Target, a DinB family protein from Bacillaceae: MIDLISEEDLNFRPVDDKKSIGELVQHLCELIGADLEIMSGASQEMMVNYYTVVECKSLVEMKSLLQKNFHELKECYFNLKENDLVVKTTSYWGLQYSKFEWLLEILVHFTHHRAQLHMLLVQKKGDINIALF

Starting binder, an 80-residue minibinder: NKKKKKRKKKMMRKIVILALMLLDKLTGIDDEEEMEEFEEMLEELEEIYSEFVREEIREGRSGDELARYYQLFMRLLRSQ

Structure prediction before any mutation:
Amino acid sequence: MIDLISEEDLNFRPVDDKKSIGELVQHLCELIGADLEIMSGASQEMMVNYYTVVECKSLVEMKSLLQKNFHELKECYFNLKENDLVVKTTSYWGLQYSKFEWLLEILVHFTHHRAQLHMLLVQKKGDINIALF
Amino acid sequence: NKKKKKRKKKMMRKIVILALMLLDKLTGIDDEEEMEEFEEMLEELEEIYSEFVREEIREGRSGDELARYYQLFMRLLRSQ
């Protein structure tokens, strides 16, 4: 899906108070890394800094951020034992998830925003051949 | 008990691997063949996850944890 987006698409904002294609792509690309930081105990202030530091200026940077974040996610979970998967961590707003639940949350969260991006791409490009699951 | 723990351990590991494979696919689906493969993996995840939840019910897992597992599952189905 992201490979179907051009630089000229990034500023498309059909509703003034909602995200553009570019903002939504940025959100998709940073989301995995954000959840990894939160799982590791990041404070609210640390997360504000995270979002500032990882802000991308191009599709190339966004794709690179996504690949980096996904690689880190795989490294985190590949070596975990089942006893580690049930260990709970608490988000800075007080929500307690095990590492197992965090991975399921990441999948659901990513899939949801991917569906949002698909709808924006259809609006901008018309009836394009993008698979929606 | 030890056999049940081993089975649950295997189910959790399979779910983790499938979730990672699904995330990998979500960035690169460009045609119907890859979409078909993705949907097959999602069906496999749903089957194993359902069995995992049934095993948690048999073990008397608390209602709060079961509700959380059910919410995650329903959100996954809605994201389709």

The site is a largely helical face of the target, where hydrophobic residues such as F70, F100, L103, L104, L107 and F110 lie among charged ones and near the terminal F133. All three binder helices reach it. The structures and outcomes described here are all computed, and none comes from an experiment. Each step mutates the template, the best binder so far, and is compared with it.

## Step 1: positions 52 and 68

Binder F52 rests on target F100, while binder R68 touches target Y97 and forms a salt bridge with E101. What follows from F to I at position 52 and R to Q at position 68?

The pair is predicted to be strongly deleterious, and the template stays. Neither new residue holds a steady contact. Losing the aromatic packing, the charge pair or both could be responsible.

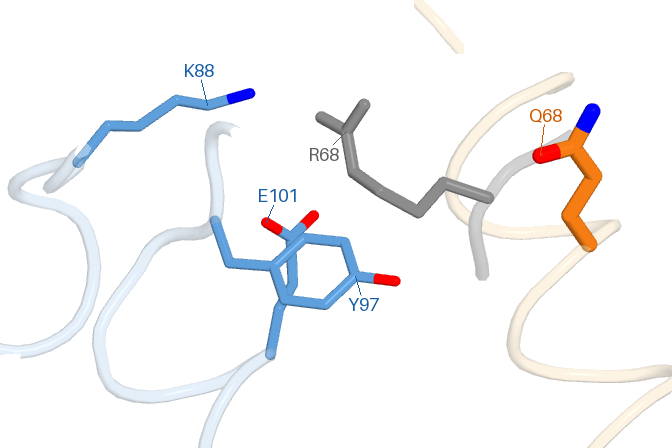
R to Q at position 68 near target K88, Y97 and E101, with the old side chain gray, the new one orange and target residues blue. Only one of the repeated predictions is pictured each time, with dashes for its possible hydrogen bonds; a bond that most other predictions lack is treated as absent in the text.

## Step 2: positions 65 and 75

Binder E65 and R75 form salt bridges with target K88 and E105 respectively, and R75 also touches V108. How do E to W at position 65 and R to W at position 75 fare?

They are predicted to be neutral and are not kept. W65 lies against target E101, W75 finds no lasting partner, and binder R68 also loses its salt bridge. These charge pairs appear dispensable, which points toward F52 as the larger loss in step 1.

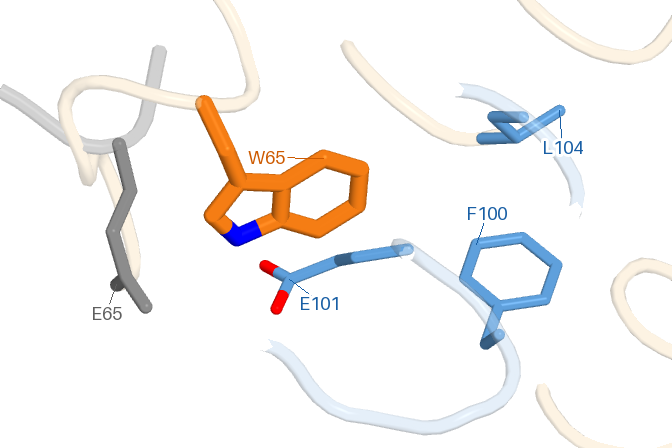
E to W at position 65 near target F100, E101 and L104, with the old binder overlaid on the new pose.

## Step 3: positions 13 and 79

Binder R13 hydrogen-bonds to the backbone of target F78, and binder S79 touches target T111. What comes of R to L at position 13 and S to Y at position 79?

The computed effect is negligible, so the template stands. L13 has no steady contact and Y79 only grazes target F133, suggesting that neither original contact is essential.

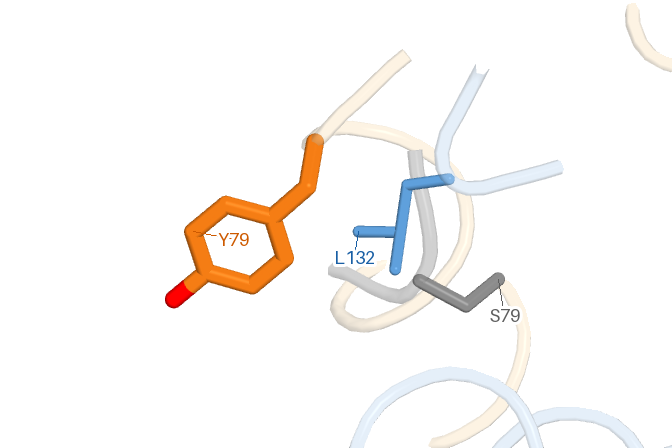
S to Y at position 79 near target L132, with the old binder superimposed on the new pose.

## Step 4: positions 26 and 38

Binder L26 contacts target F110, T111, R114 and F133, with a backbone hydrogen bond to R114. Binder F38 also meets F133. What do L to V at position 26 and F to Y at position 38 do?

Together they are predicted to be neutral, and the template is unchanged. V26 gives up T111 and the hydrogen bond but keeps the other contacts, and Y38 still meets F133. Preserving the hydrophobic packing seems sufficient.

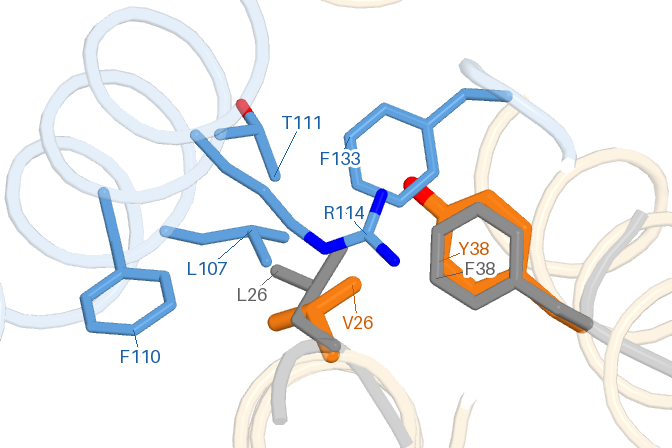
L to V at position 26 and F to Y at position 38, with target F110, T111, R114 and F133.

## Step 5: positions 26 and 49

Binder L26 sits between target F110, R114 and F133, and binder Y49 covers target L104. What about L to E at position 26 with Y to S at position 49?

This is predicted to destabilize the complex severely and is discarded. E26 forms a salt bridge with R114, but S49 loses contact, and the binder shifts, giving up some packing on target L103 and L107. One charge pair apparently cannot replace two nonpolar contact surfaces.

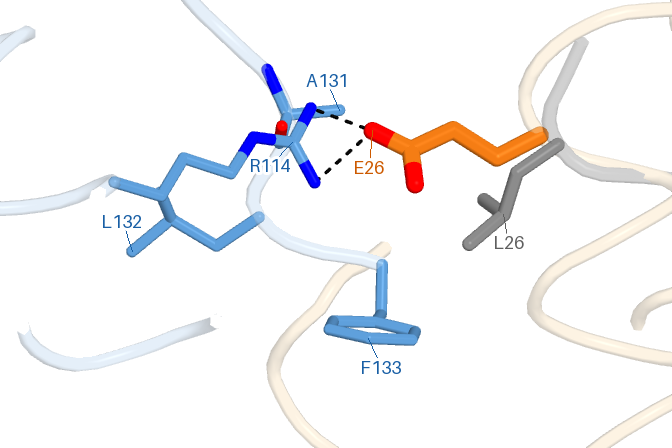
L to E at position 26 near target R114 and F133, with the old binder overlaid on the new pose.

## Step 6: positions 23 and 27

Binder L23 nestles against target F70, L107 and F110, and binder T27 against L66 and F110. What happens with L to W at position 23 and T to F at position 27?

The result is computed to be highly unfavorable, and the template remains. No reliable binding arrangement emerges, so new contacts cannot be assigned. Two large rings one helical turn apart may overfill the space.

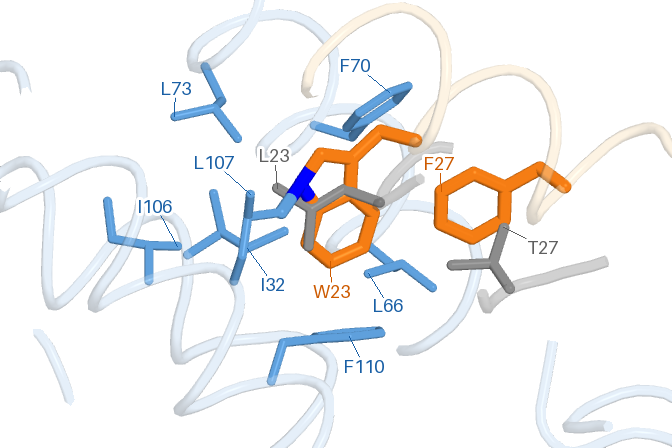
L to W at position 23 and T to F at position 27, with target L66, F70, L107 and F110.

## Step 7: positions 13 and 72

Binder R13 bonds to the target backbone at F78, and binder L72 lies across target E101, L104 and E105. What is the effect of R to F at position 13 and L to Y at position 72?

The prediction is neutral, and neither is retained. F13 touches target E82 and L85, and Y72 meets V108. Binder R68 and R75 lose their salt bridges, so either those matter little or the new packing compensates.

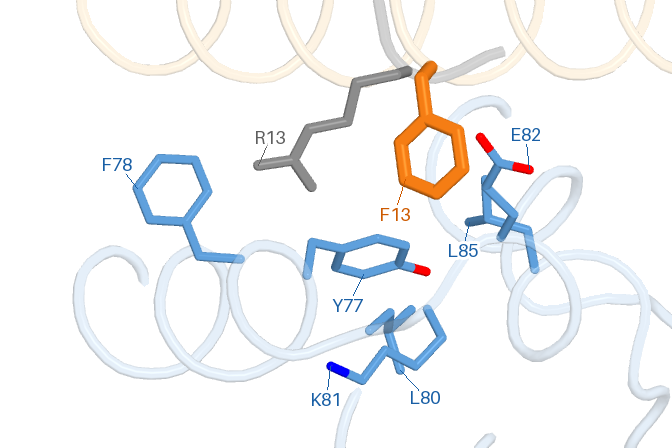
R to F at position 13 near target F78, E82 and L85.

## Step 8: positions 49 and 80

Binder Y49 contacts target L104, and the binder's terminal Q80 contacts target F133. Where do Y to F at position 49 and Q to I at position 80 lead?

No appreciable change is predicted, and the template stays. F49 still covers L104, while I80 has no steady partner. The ring at 49 probably matters more than its hydroxyl.

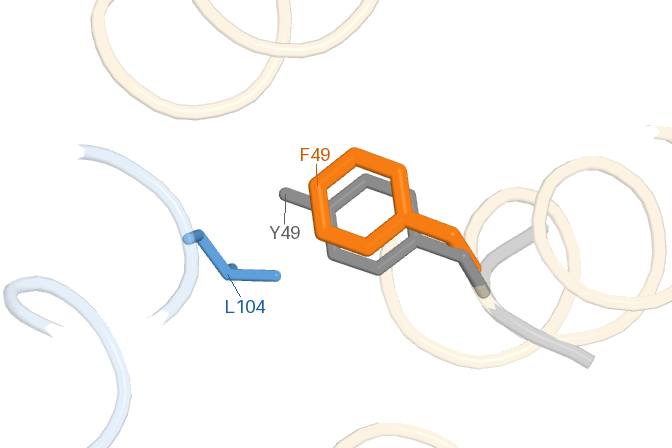
Y to F at position 49 beside target L104.

## Step 9: positions 38 and 45

Binder F38 leans on target F133, and binder L45 just brushes target L107. How do F to Y at position 38 and L to F at position 45 fare?

They are predicted to be beneficial, and both enter the template. Y38 keeps the F133 contact, while F45 reaches both target L104 and L107. Since Y38 was part of a neutral pair in step 4, the likelier source of the gain is the larger ring at 45 filling space over these leucines.

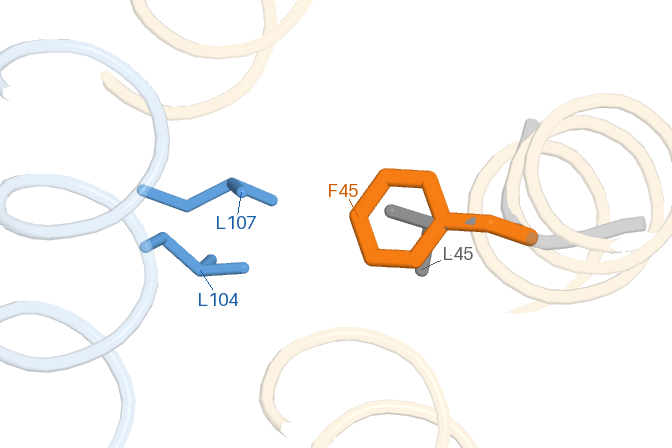
L to F at position 45 beside target L104 and L107.

## Step 10: positions 49 and 65

Binder Y49 covers target L104, and binder E65 pairs with target K88. What results from Y to D at position 49 and E to S at position 65?

The mutations are computed to be unfavorable and are dropped. Neither new residue stays in contact, and the binder moves, parting its Y38 from target F133. Position 65 tolerated a change earlier, so replacing the ring at 49 with a charge is the likelier cause.

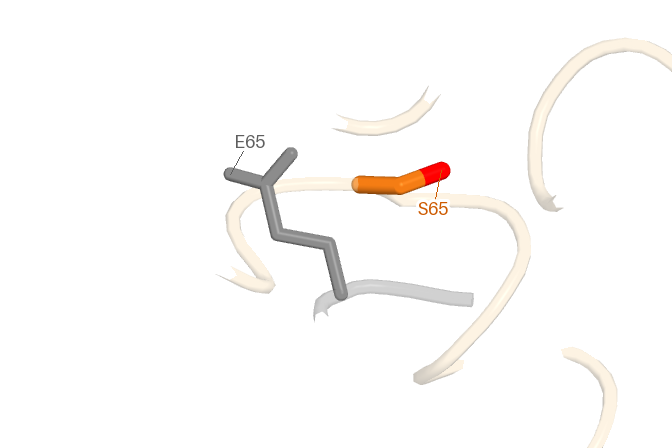
E to S at position 65, with the old binder overlaid on the new pose and no target residue near enough to draw.

## Step 11: positions 23 and 75

Binder L23 contacts target F70, L107 and F110, while binder R75 contacts target E105 and V108. What do L to S at position 23 and R to K at position 75 bring?

Marked destabilization is predicted, leaving the template as it is. S23 only skims F70 and L107, K75 keeps V108 without the salt bridge, and the binder shifts. Given that W was tolerated at 75, a poorly filled hydrophobic pocket at 23 is the probable explanation.

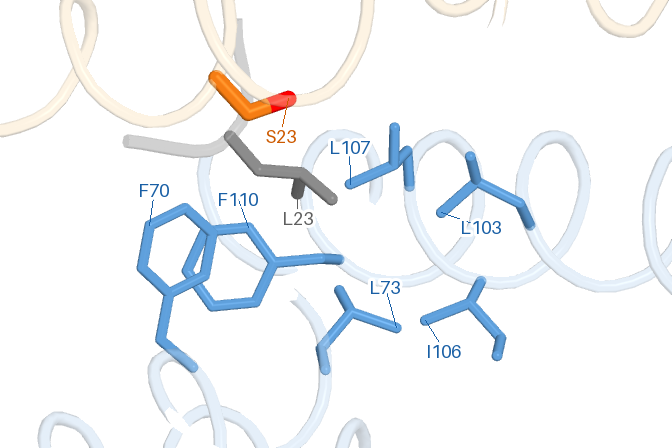
L to S at position 23 among target F70, L107 and F110.

## Step 12: positions 22 and 24

Binder L22 touches target L107, and binder D24 touches target F70. What follows from L to A at position 22 and D to N at position 24?

The pair is computed to be very unfavorable and is set aside. Both new residues keep their partners, so their own contacts do not explain the drop. Binder F45 loses L107, however, hinting that L22 supports the packing around it.

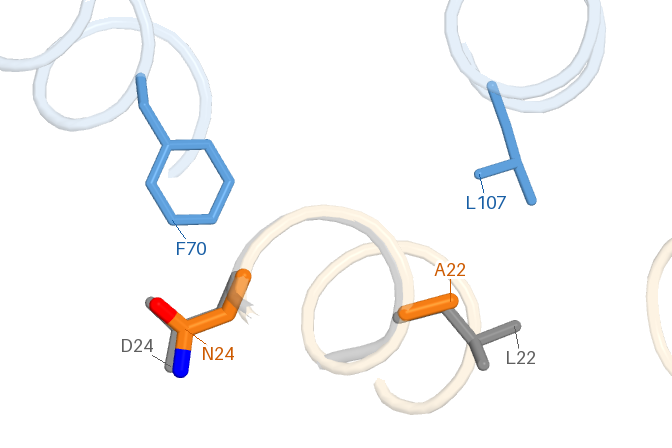
L to A at position 22 and D to N at position 24, with target L107 and F70.

## Step 13: positions 19 and 75

Binder A19 faces target L103, and binder R75 reaches target E105 and V108. What happens with A to Y at position 19 and R to A at position 75?

This is predicted to be deleterious, and the template holds. Y19 touches target F100, L103, L104 and L107, and A75 grazes F133, but the binder shifts and its L26 and Y38 leave F133. The bulky ring may wedge the surfaces out of alignment despite its added contacts.

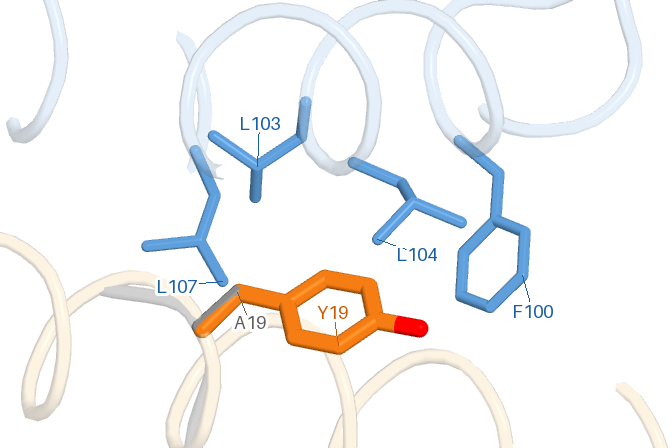
A to Y at position 19 among target F100, L103, L104 and L107.

## Step 14: positions 22 and 72

Binder L22 meets target L107, and binder L72 meets target L104 and E105. What comes of L to Q at position 22 and L to A at position 72?

A strongly deleterious effect is predicted, so neither is kept. Q22 still touches L107, A72 hardly reaches target V108, and binder F45 loses L104. Polarity at 22 and lost bulk at 72 could each weaken this hydrophobic cluster.

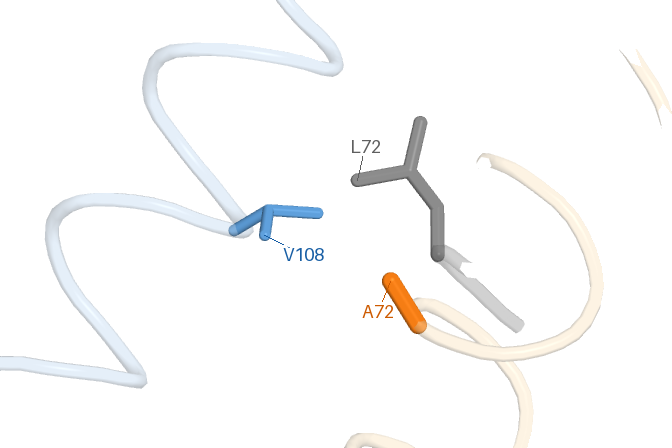
L to A at position 72 near target V108, with the old binder superimposed on the new pose.

## Step 15: positions 9 and 23

Binder K9 touches target E82 and hydrogen-bonds to N83. Binder L23 sits against target F70, L107 and F110. What about K to R at position 9 with L to K at position 23?

They are predicted to destabilize the complex greatly and are discarded. The binder's placement becomes too uncertain to interpret. The mutation at 9 is conservative, so a charge in the hydrophobic pocket at 23 is the main suspect.

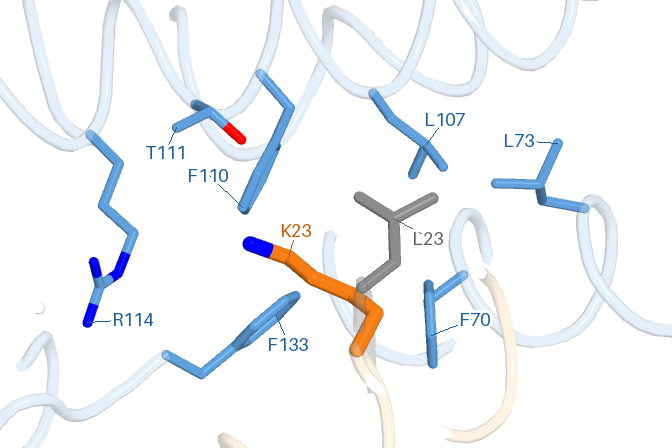
L to K at position 23 near target F70, L107 and F110.

## Step 16: positions 9 and 16

Binder K9 contacts target E82 and N83, and binder V16 contacts target Y77, L85, F100 and L103. What do K to L at position 9 and V to S at position 16 do?

The combination is computed to be favorable and becomes the template. L9 lies against E82 and N83, S16 only lightly touches L85, F100 and L103, and binder L76 gains target V108. The contacts offer no clear explanation, and neither mutation can be credited alone.

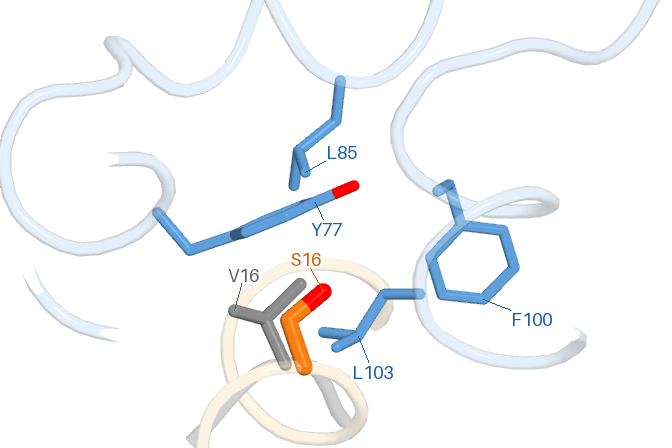
V to S at position 16 near target Y77, L85, F100 and L103.

## Step 17: positions 34 and 79

Binder E34 has no steady target partner, and binder S79 touches target T111. How do E to D at position 34 and S to L at position 79 fare?

They are predicted to be deleterious, and the template stays. D34 makes no steady contact, and L79 adds target H112, but binder L76 loses V108 and Q80 loses F133. Bulk alone is a doubtful explanation, since Y was tolerated at 79. Leucine's particular fit, or aspartate's lower helix propensity at 34, may be responsible.

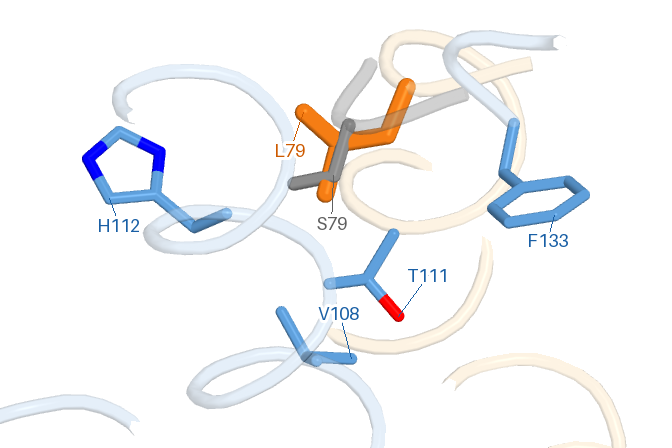
S to L at position 79 near target V108, T111, H112 and F133.

## The final design and the target's preferences

The best design comes from step 16 and carries L9, S16, Y38 and F45. Its modelled interface is confident, and it is predicted to be far more favorable than the starting binder.

Final binder: NKKKKKRKLKMMRKISILALMLLDKLTGIDDEEEMEEYEEMLEEFEEIYSEFVREEIREGRSGDELARYYQLFMRLLRSQ

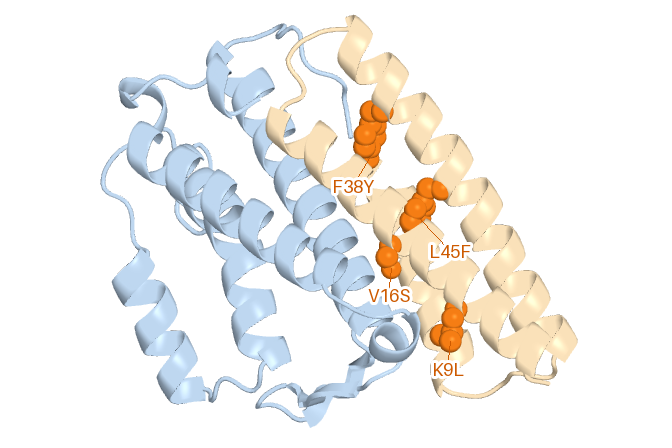
The whole final complex, with the target pale blue, the binder pale orange and side chains that differ from the start as orange spheres.

The predictions favor well-fitted hydrophobic coverage of target F70, F100, L103, L104, L107, F110 and F133. On the binder's first helix, that means leucine at 22 and 23, a nonpolar residue such as leucine or valine at 26, and probably a small one at 19. On the second, they favor aromatic rings at 38, 45, 49 and 52, and on the third, a sizeable side chain at 72. L9 and S16 are favored as a pair.

Binder positions 13, 65, 75 and 80 appear more permissive, and the peripheral salt bridges seem secondary. Because the mutations came in pairs, these assignments are inferences. The predictions argue against crowding positions 19, 23 and 27, and against trading the packing at 22, 23, 26, 49 or 72 for small, polar or charged side chains.